# Two Helices on an L,D-Transpeptidase Domain: Mutations Worked Step by Step

The target is an L,D-TPase (L,D-transpeptidase) catalytic domain-containing protein from Hungatella. Enzymes of this family cross-link peptidoglycan in bacterial cell walls.

Target sequence: MNEDRAVRPQERTDGPEEKGPGIGLKDKNTEKAEAKQENAGEQKNAGEQELMGNIAAASETDSLILVVGQGGADISLSYHTKNEEGIWTEEFETMGRYGKNGATDDKKEGDKKTPLGTYRFTMAFGVKENPGSILPYHRLTDTDYWVDDPESSHYNRLVDSRSTKKDWKSAEHMAAMVPFYHYGLALDYNSDCVPGNGSAIFLHCMNGTADTGTSGCVKVPEEYMKKLVTSVDEDTRIVIVSDISRLEQENGR

The site is mostly loops, with a short strand portion at Ala171 and Glu172. It mixes three kinds of surface. Lys100 and Lys112 carry positive charge; Glu109, Asp111, Asp148, Glu151, Glu172 and Asp211 carry negative charge; Met177, Val178, Pro179, Phe180 and Ala210 offer greasy contact. Asn207, Thr212, Ser170 and Ser215 add polar groups.

The binder is a 67-residue minibinder that meets this site with two helices.

Starting binder sequence: MRIDVERYRGMTVNALDRAQMKLHAEIIATAPSPEEEEEGLRRLAEEFDELDEEAMRRDAERRARRR

Predicted complex (target, then binder):
Amino acid sequence: MNEDRAVRPQERTDGPEEKGPGIGLKDKNTEKAEAKQENAGEQKNAGEQELMGNIAAASETDSLILVVGQGGADISLSYHTKNEEGIWTEEFETMGRYGKNGATDDKKEGDKKTPLGTYRFTMAFGVKENPGSILPYHRLTDTDYWVDDPESSHYNRLVDSRSTKKDWKSAEHMAAMVPFYHYGLALDYNSDCVPGNGSAIFLHCMNGTADTGTSGCVKVPEEYMKKLVTSVDEDTRIVIVSDISRLEQENGR
Amino acid sequence: MRIDVERYRGMTVNALDRAQMKLHAEIIATAPSPEEEEEGLRRLAEEFDELDEEAMRRDAERRARRR
């Protein structure tokens, strides 16, 4: 004789599943509202697959950040992932800023423009504790400098001032850029460090919604920046276009 | 917040950007009301737009002379 004396009175048998008349869980208005919600979800999913199908980089990765200019320095940034079945999902979309002078396919140091195109990330960084970054995370200290002097042999490199002989006249003091560098990701733009082609192109935090455009970086609210740091990997692409109609170009130009 | 523009005149475009980001954060941290915050950020942007134009002009002139 088996006694069911366990402290688990949870028989899942008498769940809320109800078949009797008069339960009236749905009426025509409720069913219409639910059908409308389901159709909107299906239309968004179909639009998502069509959008990603127009992006050349989407065939090369399962993780994609799309930056679309909205006029001036205003942008929309969205993050997309593809599952094992090849289905794309938009994880989030947020507002942001990029170059004060817009975007360009011919960036130069000091032009205050964001480089158009498709890029990868080389590292994550921040003054805050590693939030769970997939990329190598560099916790910023007071000795971290990103050199932006085109005449330096360290142009467009992160250096430690304690171990690097200074030959630059200009550099970002990385840990001093709070709260903007709470979290950041370095793009591989000009990773060959060609003098004068632009340096220190990051994706990083905004400071409030009244924040203006950048000198070339892309910035988003910190809550989304943190999500990006914990989500991107070495295969992630960031695609930067000045408007939605340019998505089919190979490098987003 | 009062900005002493002469402290920043003559800086490179990149140095101005770093200074502006730092001043922006100071305004957010210290403004006594949302209205004063917005006015402070607006004034900061206007002052640095002028400084930036001067710095970009100097940079363009330097590049032209190197040719």

In the starting design, helix 1 of the binder supplies Val13, Asn14, Asp17, Arg18, Gln20, Met21, His24 and Ile28. Helix 2 supplies Leu41, Asp52, Met56 and Arg66. Structures and changes in binding alike come from a computational model that scores predicted interfaces; nothing here is measured in a laboratory. Each step mutates the best design so far, called the reference.

## Step 1: D52I

Q: Binder residue Asp52 sits on helix 2. What happens when it becomes Ile?

A: D52I is expected to be a far weaker binder, so the reference stays as it is. Asp52 forms salt bridges with target Lys100 and Lys112 and also packs against Lys112. The model cannot place the Ile variant reliably, so its new contacts are unknown. A likely reason is lost charge pairing: Ile cannot answer two lysines.

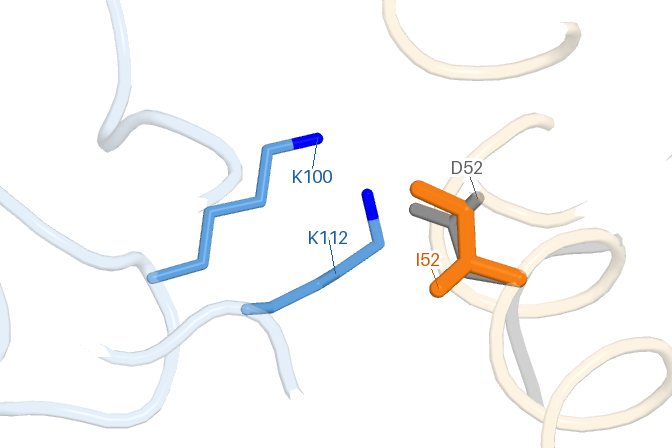
Close-up of D52I, laid onto the earlier design's pose, with the old side chain gray, the new one orange and target residues Lys100 and Lys112 blue. Here and below, any dashes link polar atoms that lie close in one sampled model; the text follows the consensus of the predictions, so the two can differ.

## Step 2: M56I

Q: Met56 lies further along helix 2. Can Ile, another hydrophobic residue, replace it?

A: M56I ranks lower, and the reference is kept. Met56 packs against target Asp111 in the reference, while the variant's pose is too uncertain to read. Perhaps the long, flexible Met side chain suits this spot better than the shorter, branched Ile, but the contacts cannot confirm it.

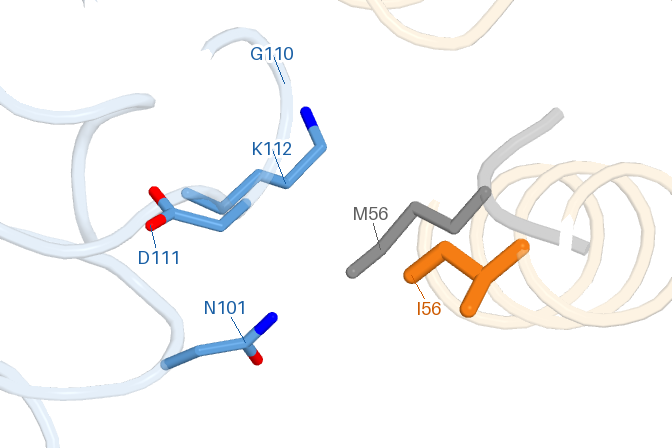
Close-up of M56I with target residues Asn101, Gly110, Asp111 and Lys112.

## Step 3: H24N/I28V

Q: Two helix 1 residues change together, His24 to Asn and Ile28 to Val. What is the joint effect?

A: The pair is computed to be strongly favorable, scoring far above the reference, and both mutations are carried forward. His24 packs on target Phe180, Asn207 and Asp211 and hydrogen-bonds to the backbone of Asn207. Asn24 still packs on Phe180 and now hydrogen-bonds to Asn207 and Asp211. Val28 keeps the packing on Asn207 that Ile28 had. Elsewhere, Glu38 gains contact with Ala210, and Arg18 loses its packing on Ala171. The small polar Asn probably suits its polar neighbors, but the two mutations are not separated.

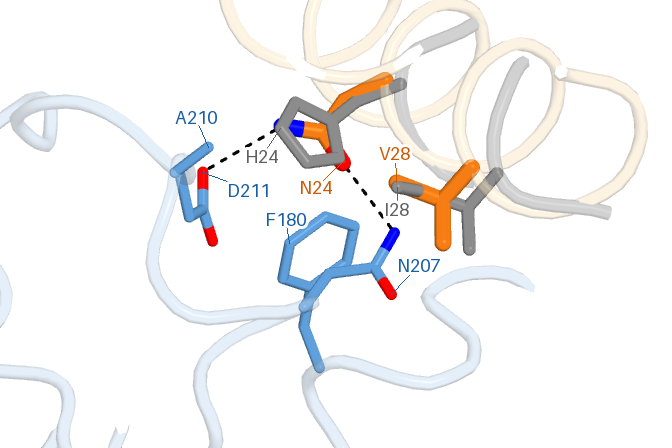
Close-up of H24N/I28V with target residues Phe180, Asn207, Ala210 and Asp211.

## Step 4: A25V

Q: Ala25 is next to the new Asn24 on helix 1. What does a larger Val do there?

A: A25V ranks higher and becomes part of the reference. Ala25 makes only marginal contact with target Val178, Pro179 and Asn207, whereas Val25 packs on Phe180. The extra hydrophobic bulk plausibly covers more of this greasy patch.

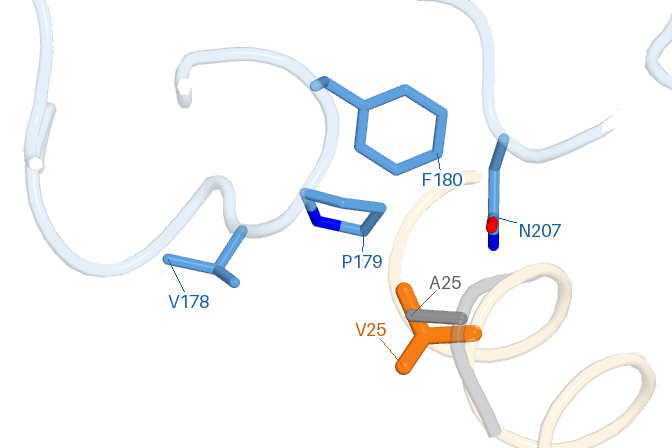
Close-up of A25V with target residues Val178, Pro179, Phe180 and Asn207.

## Step 5: Q20A

Q: Gln20 is on helix 1. Is its side chain dispensable?

A: Apparently not: Q20A is predicted to be a much weaker binder, and the reference stands. Gln20 touches target Lys100 and Thr212 only lightly here, and Ala20 has no lasting target contact. The binder also shifts in its modelled pose, and Asp52 stops packing on Lys112. Losing a polar side chain may matter, though such light contacts do not fully account for so large a drop.

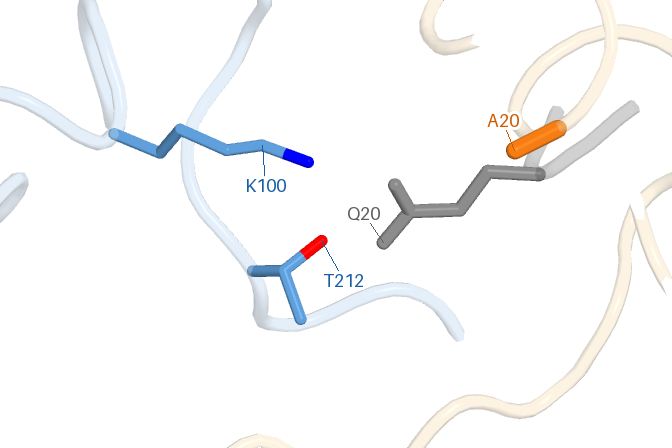
Close-up of Q20A with target residues Lys100 and Thr212.

## Step 6: Q20Y/M21F

Q: Now two neighboring helix 1 residues become aromatic, Gln20 to Tyr and Met21 to Phe. Does the added ring surface help?

A: The double mutant scores far below the reference, which is unchanged. Tyr20 does gain a hydrogen bond to target Thr212, and Phe21 still packs on Met177 and Phe180, as Met21 does. Arg18 also gains a hydrogen bond to the backbone of Ala171. Against that, Val13 loses its packing on Lys112 and Val25 its packing on Phe180. The bulky rings may disturb their neighbors; which mutation is responsible remains open.

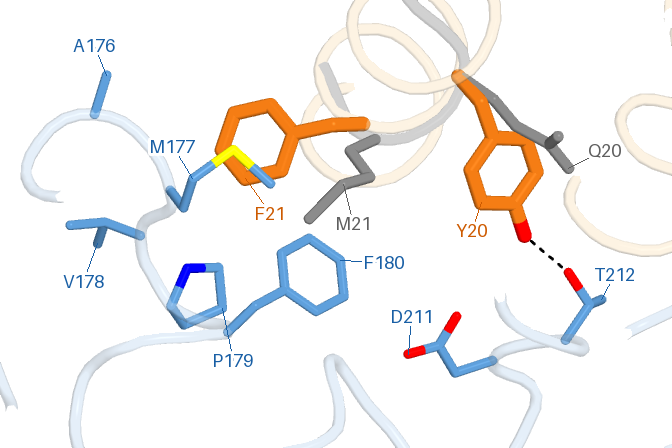
Close-up of Q20Y/M21F with target residues Ala176, Met177, Val178, Pro179, Phe180, Asp211 and Thr212.

## Step 7: V13I

Q: Val13 sits near the start of the helix 1 contact region. What does a slightly larger hydrophobic residue change?

A: Almost nothing: V13I scores level with the reference and is not carried forward. Val13 packs on target Gly110 and Lys112, while Ile13 keeps only Gly110. Arg18 gains a hydrogen bond to the backbone of Ala171. That gain and loss may roughly cancel.

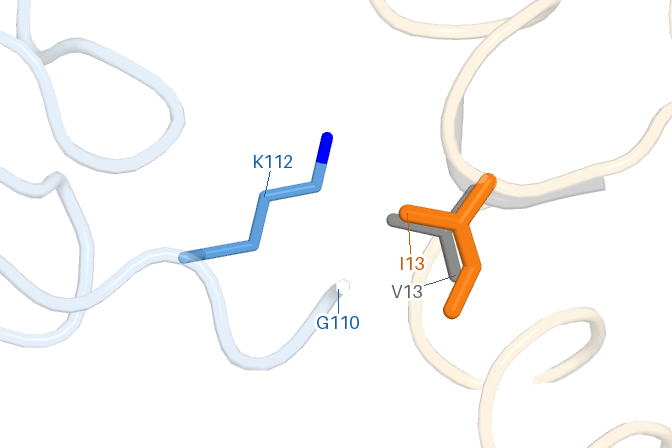
Close-up of V13I with target residues Gly110 and Lys112.

## Step 8: V25Q/L41H

Q: Val25 on helix 1 becomes Gln while Leu41 on helix 2 becomes His. Will the interface tolerate two more polar residues?

A: The pair is computed to be highly unfavorable, so Val25 and Leu41 remain. In the reference, Val25 packs on target Phe180 and Leu41 on Ala210. No trustworthy placement emerges for the variant. Both mutations put polar groups where hydrophobic ones meet greasy target residues, a plausible cause, but their shares cannot be told apart.

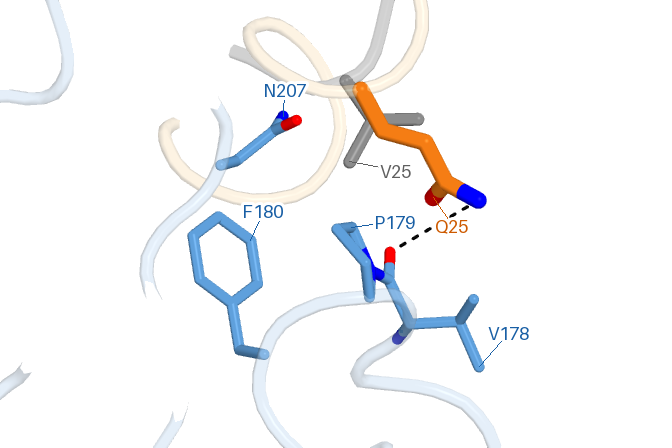
Close-up showing V25Q, from the V25Q/L41H variant, with target residues Val178, Pro179, Phe180 and Asn207.

## Step 9: D17E/E38D

Q: Asp17 on helix 1 lengthens to Glu, and Glu38 on helix 2 shortens to Asp. Charge is conserved at both places. Is binding?

A: No, the model ranks this variant far lower, and the reference holds. Yet the listed contacts are the same: residue 17 still hydrogen-bonds to and packs on target Ser215, and residue 38 still packs on Ala210. The contacts therefore do not explain the result. Side-chain length may matter at one position or both.

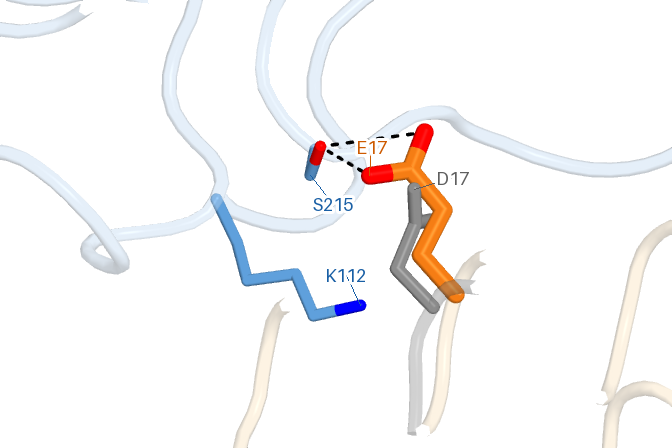
Close-up showing D17E, from the D17E/E38D variant, with target residues Lys112 and Ser215.

## Step 10: V13T

Q: Position 13 on helix 1 changes again, this time from Val to Thr, similar in size but polar. What follows?

A: V13T is expected to be a stronger binder, and Thr13 enters the reference. It keeps the packing on target Gly110 and Lys112 that Val13 has, and the backbone of residue 13 now hydrogen-bonds to Lys112. One less welcome change is that Asp17 comes close to Glu172, which has the same charge. The new hydrogen bond may outweigh that.

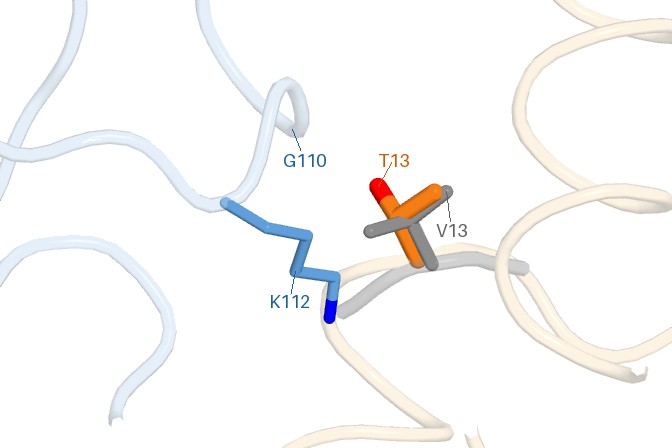
Close-up of V13T with target residues Gly110 and Lys112.

## Step 11: A45I/R63G

Q: On helix 2, Ala45 grows to Ile and Arg63 shrinks to Gly. How does the pair fare?

A: It ranks far below the reference, which is retained. Ala45 packs on target Thr212, whereas Arg63 has no steady target contact. The variant's pose is not dependable. Ile may be too bulky at 45, and Gly tends to loosen helices, so either mutation could contribute.

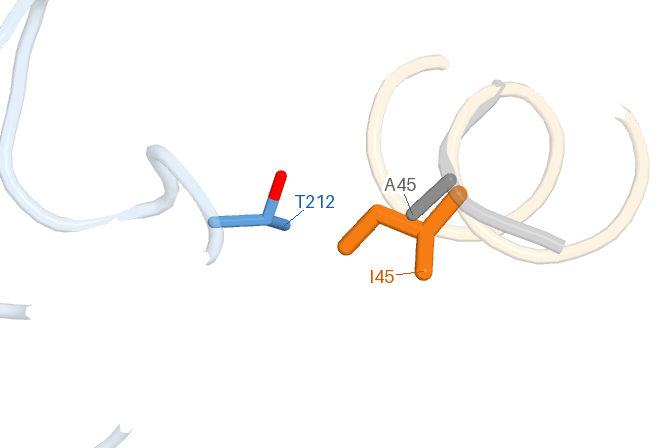
Close-up showing A45I, from the A45I/R63G variant, laid onto the earlier design's pose, with target residue Thr212.

## Step 12: N24Y

Q: Asn24 arrived on helix 1 in step 3. Could a large aromatic Tyr do its job beside Phe180?

A: N24Y is predicted to be a far weaker binder, so Asn24 stays. Asn24 packs on target Phe180 and hydrogen-bonds to Asn207 and Asp211. Tyr24 has no pose worth interpreting. Its much greater size is the likeliest difficulty.

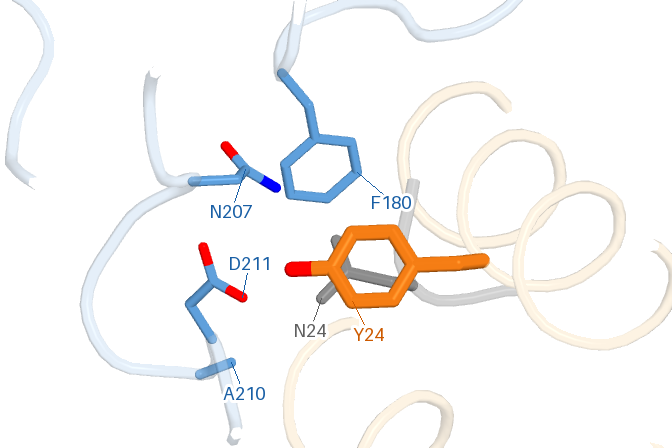
Close-up of N24Y with target residues Phe180, Asn207, Ala210 and Asp211.

## Step 13: N14H

Q: Asn14 is on helix 1, next to Thr13. Can His take over?

A: N14H scores far below the reference, and Asn14 is kept. Asn14 hydrogen-bonds to target Glu109 and Asp148, including the backbone of Asp148, and packs on Asp148. The His variant gives no reliable picture of what replaces this network. The larger ring may not fit where compact Asn does.

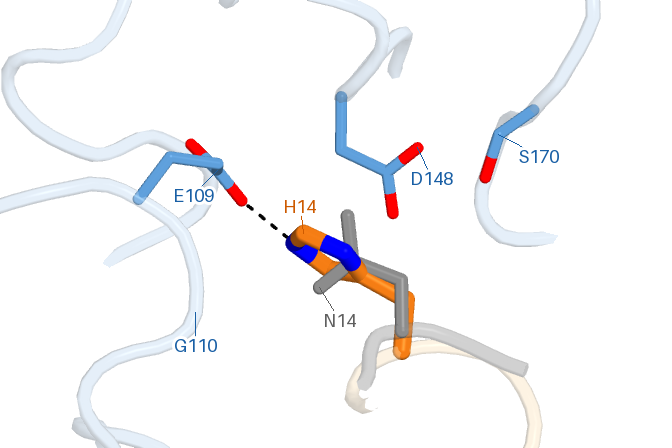
Close-up of N14H with target residues Glu109, Gly110, Asp148 and Ser170.

## Step 14: N14K

Q: With Glu109 and Asp148 nearby, does a positively charged Lys at position 14 do better?

A: It does not; N14K is computed to be very unfavorable, and the reference is unaltered. Lys14 packs on both acidic target residues and keeps the hydrogen bond to the backbone of Asp148, but the hydrogen bonds to the Glu109 and Asp148 side chains disappear. Asp17 also moves out of its close approach to Glu172. Opposite charge seemingly does not make up for the lost hydrogen bonds.

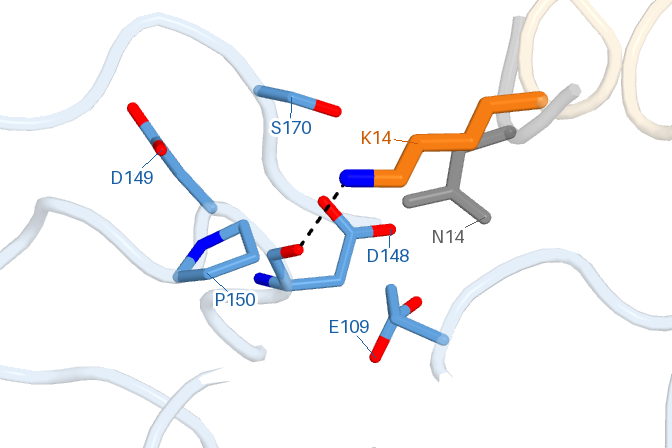
Close-up of N14K with target residues Glu109, Asp148, Asp149, Pro150 and Ser170.

## Step 15: Q20V

Q: Gln20 on helix 1 is tested once more, now as hydrophobic Val. What is the outcome?

A: Q20V ranks far lower, leaving Gln20 in place. In the current reference Gln20 hydrogen-bonds to target Lys100; Val20 only grazes Thr212. The backbone of Ala45 picks up a hydrogen bond to Lys100, and Asp17 is no longer close to Glu172, yet neither change rescues the score. Val cannot replace the polar contact of Gln, which probably contributes.

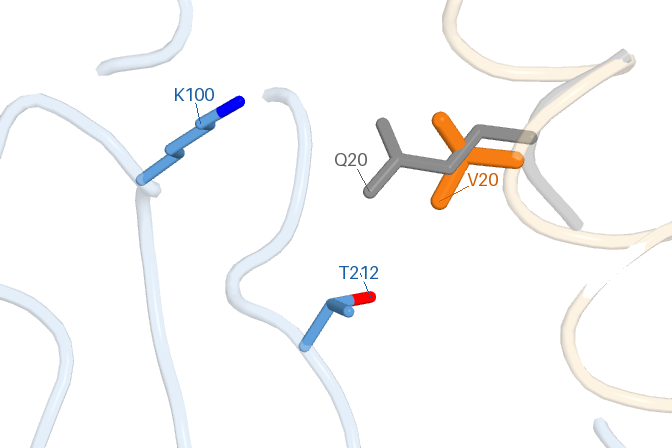
Close-up of Q20V with target residues Lys100 and Thr212.

## Step 16: T13I/N14T

Q: Neighbors Thr13 and Asn14 on helix 1 change together, to Ile and Thr. Does the pair hold the site?

A: The double mutant is expected to be a far weaker binder, and the reference remains. Thr13 packs on target Gly110 and Lys112, with a backbone hydrogen bond to Lys112, while Asn14 holds Glu109 and Asp148. The variant's placement is too doubtful to compare. Losing Asn14 is a reasonable suspect, given steps 13 and 14, but this pair does not isolate it.

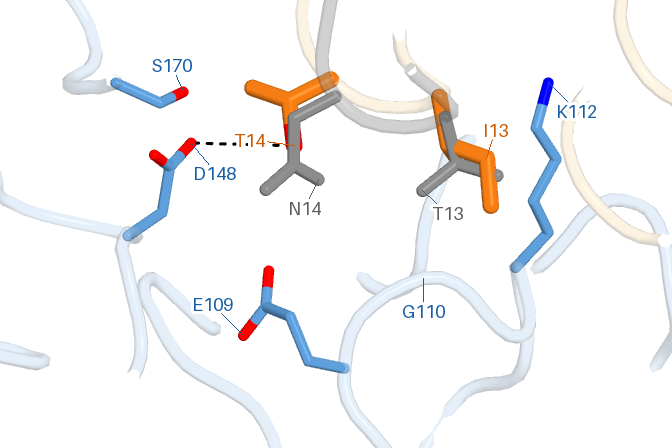
Close-up of T13I/N14T with target residues Glu109, Gly110, Lys112, Asp148 and Ser170.

## The best design

The best design is the one reached at step 10, carrying V13T/H24N/A25V/I28V. It is predicted to be a far stronger binder than the start, with a confidently modelled interface.

Final binder sequence: MRIDVERYRGMTTNALDRAQMKLNVEIVATAPSPEEEEEGLRRLAEEFDELDEEAMRRDAERRARRR

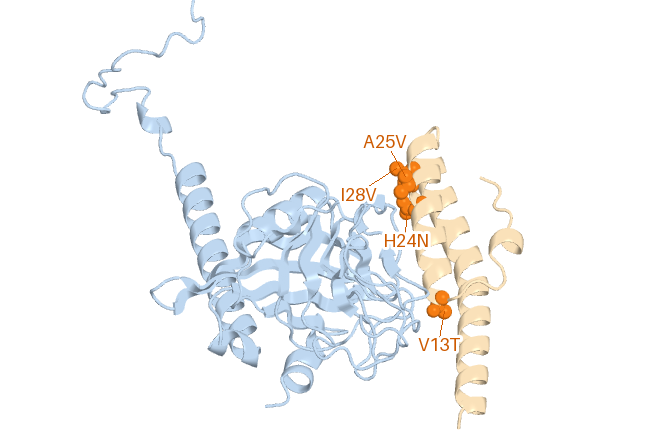
The whole final complex, with the target pale blue, the binder pale orange and the side chains that differ from the start as orange spheres.

## What this target wants from a binder

The predictions favor a polar, compact helix 1 edge. Asn at 14 reaches Glu109 and Asp148, and neither His nor Lys replaces it. Gln at 20 reaches Lys100; Ala and Val both fail there, as does Tyr alongside M21F. Asn at 24 suits Phe180, Asn207 and Asp211, while Tyr does not. At 13, Thr scores above Val, and Ile only matches Val.

Next to these, the greasy patch favors hydrophobic side chains: Val25 over Ala on Phe180, with Met21 beside it. Polar replacements at 25 and 41 look risky, though they were tried only together.

On helix 2, Asp52 should keep its negative charge for Lys100 and Lys112, and Met56 is preferred to Ile. Small Ala45 and the exact acid lengths at 17 and 38 seem worth keeping, with less certainty because those mutations came in pairs. Above all, avoid trading a polar contact for bulk or grease, and do not assume that an opposite charge can replace a well-placed hydrogen bond.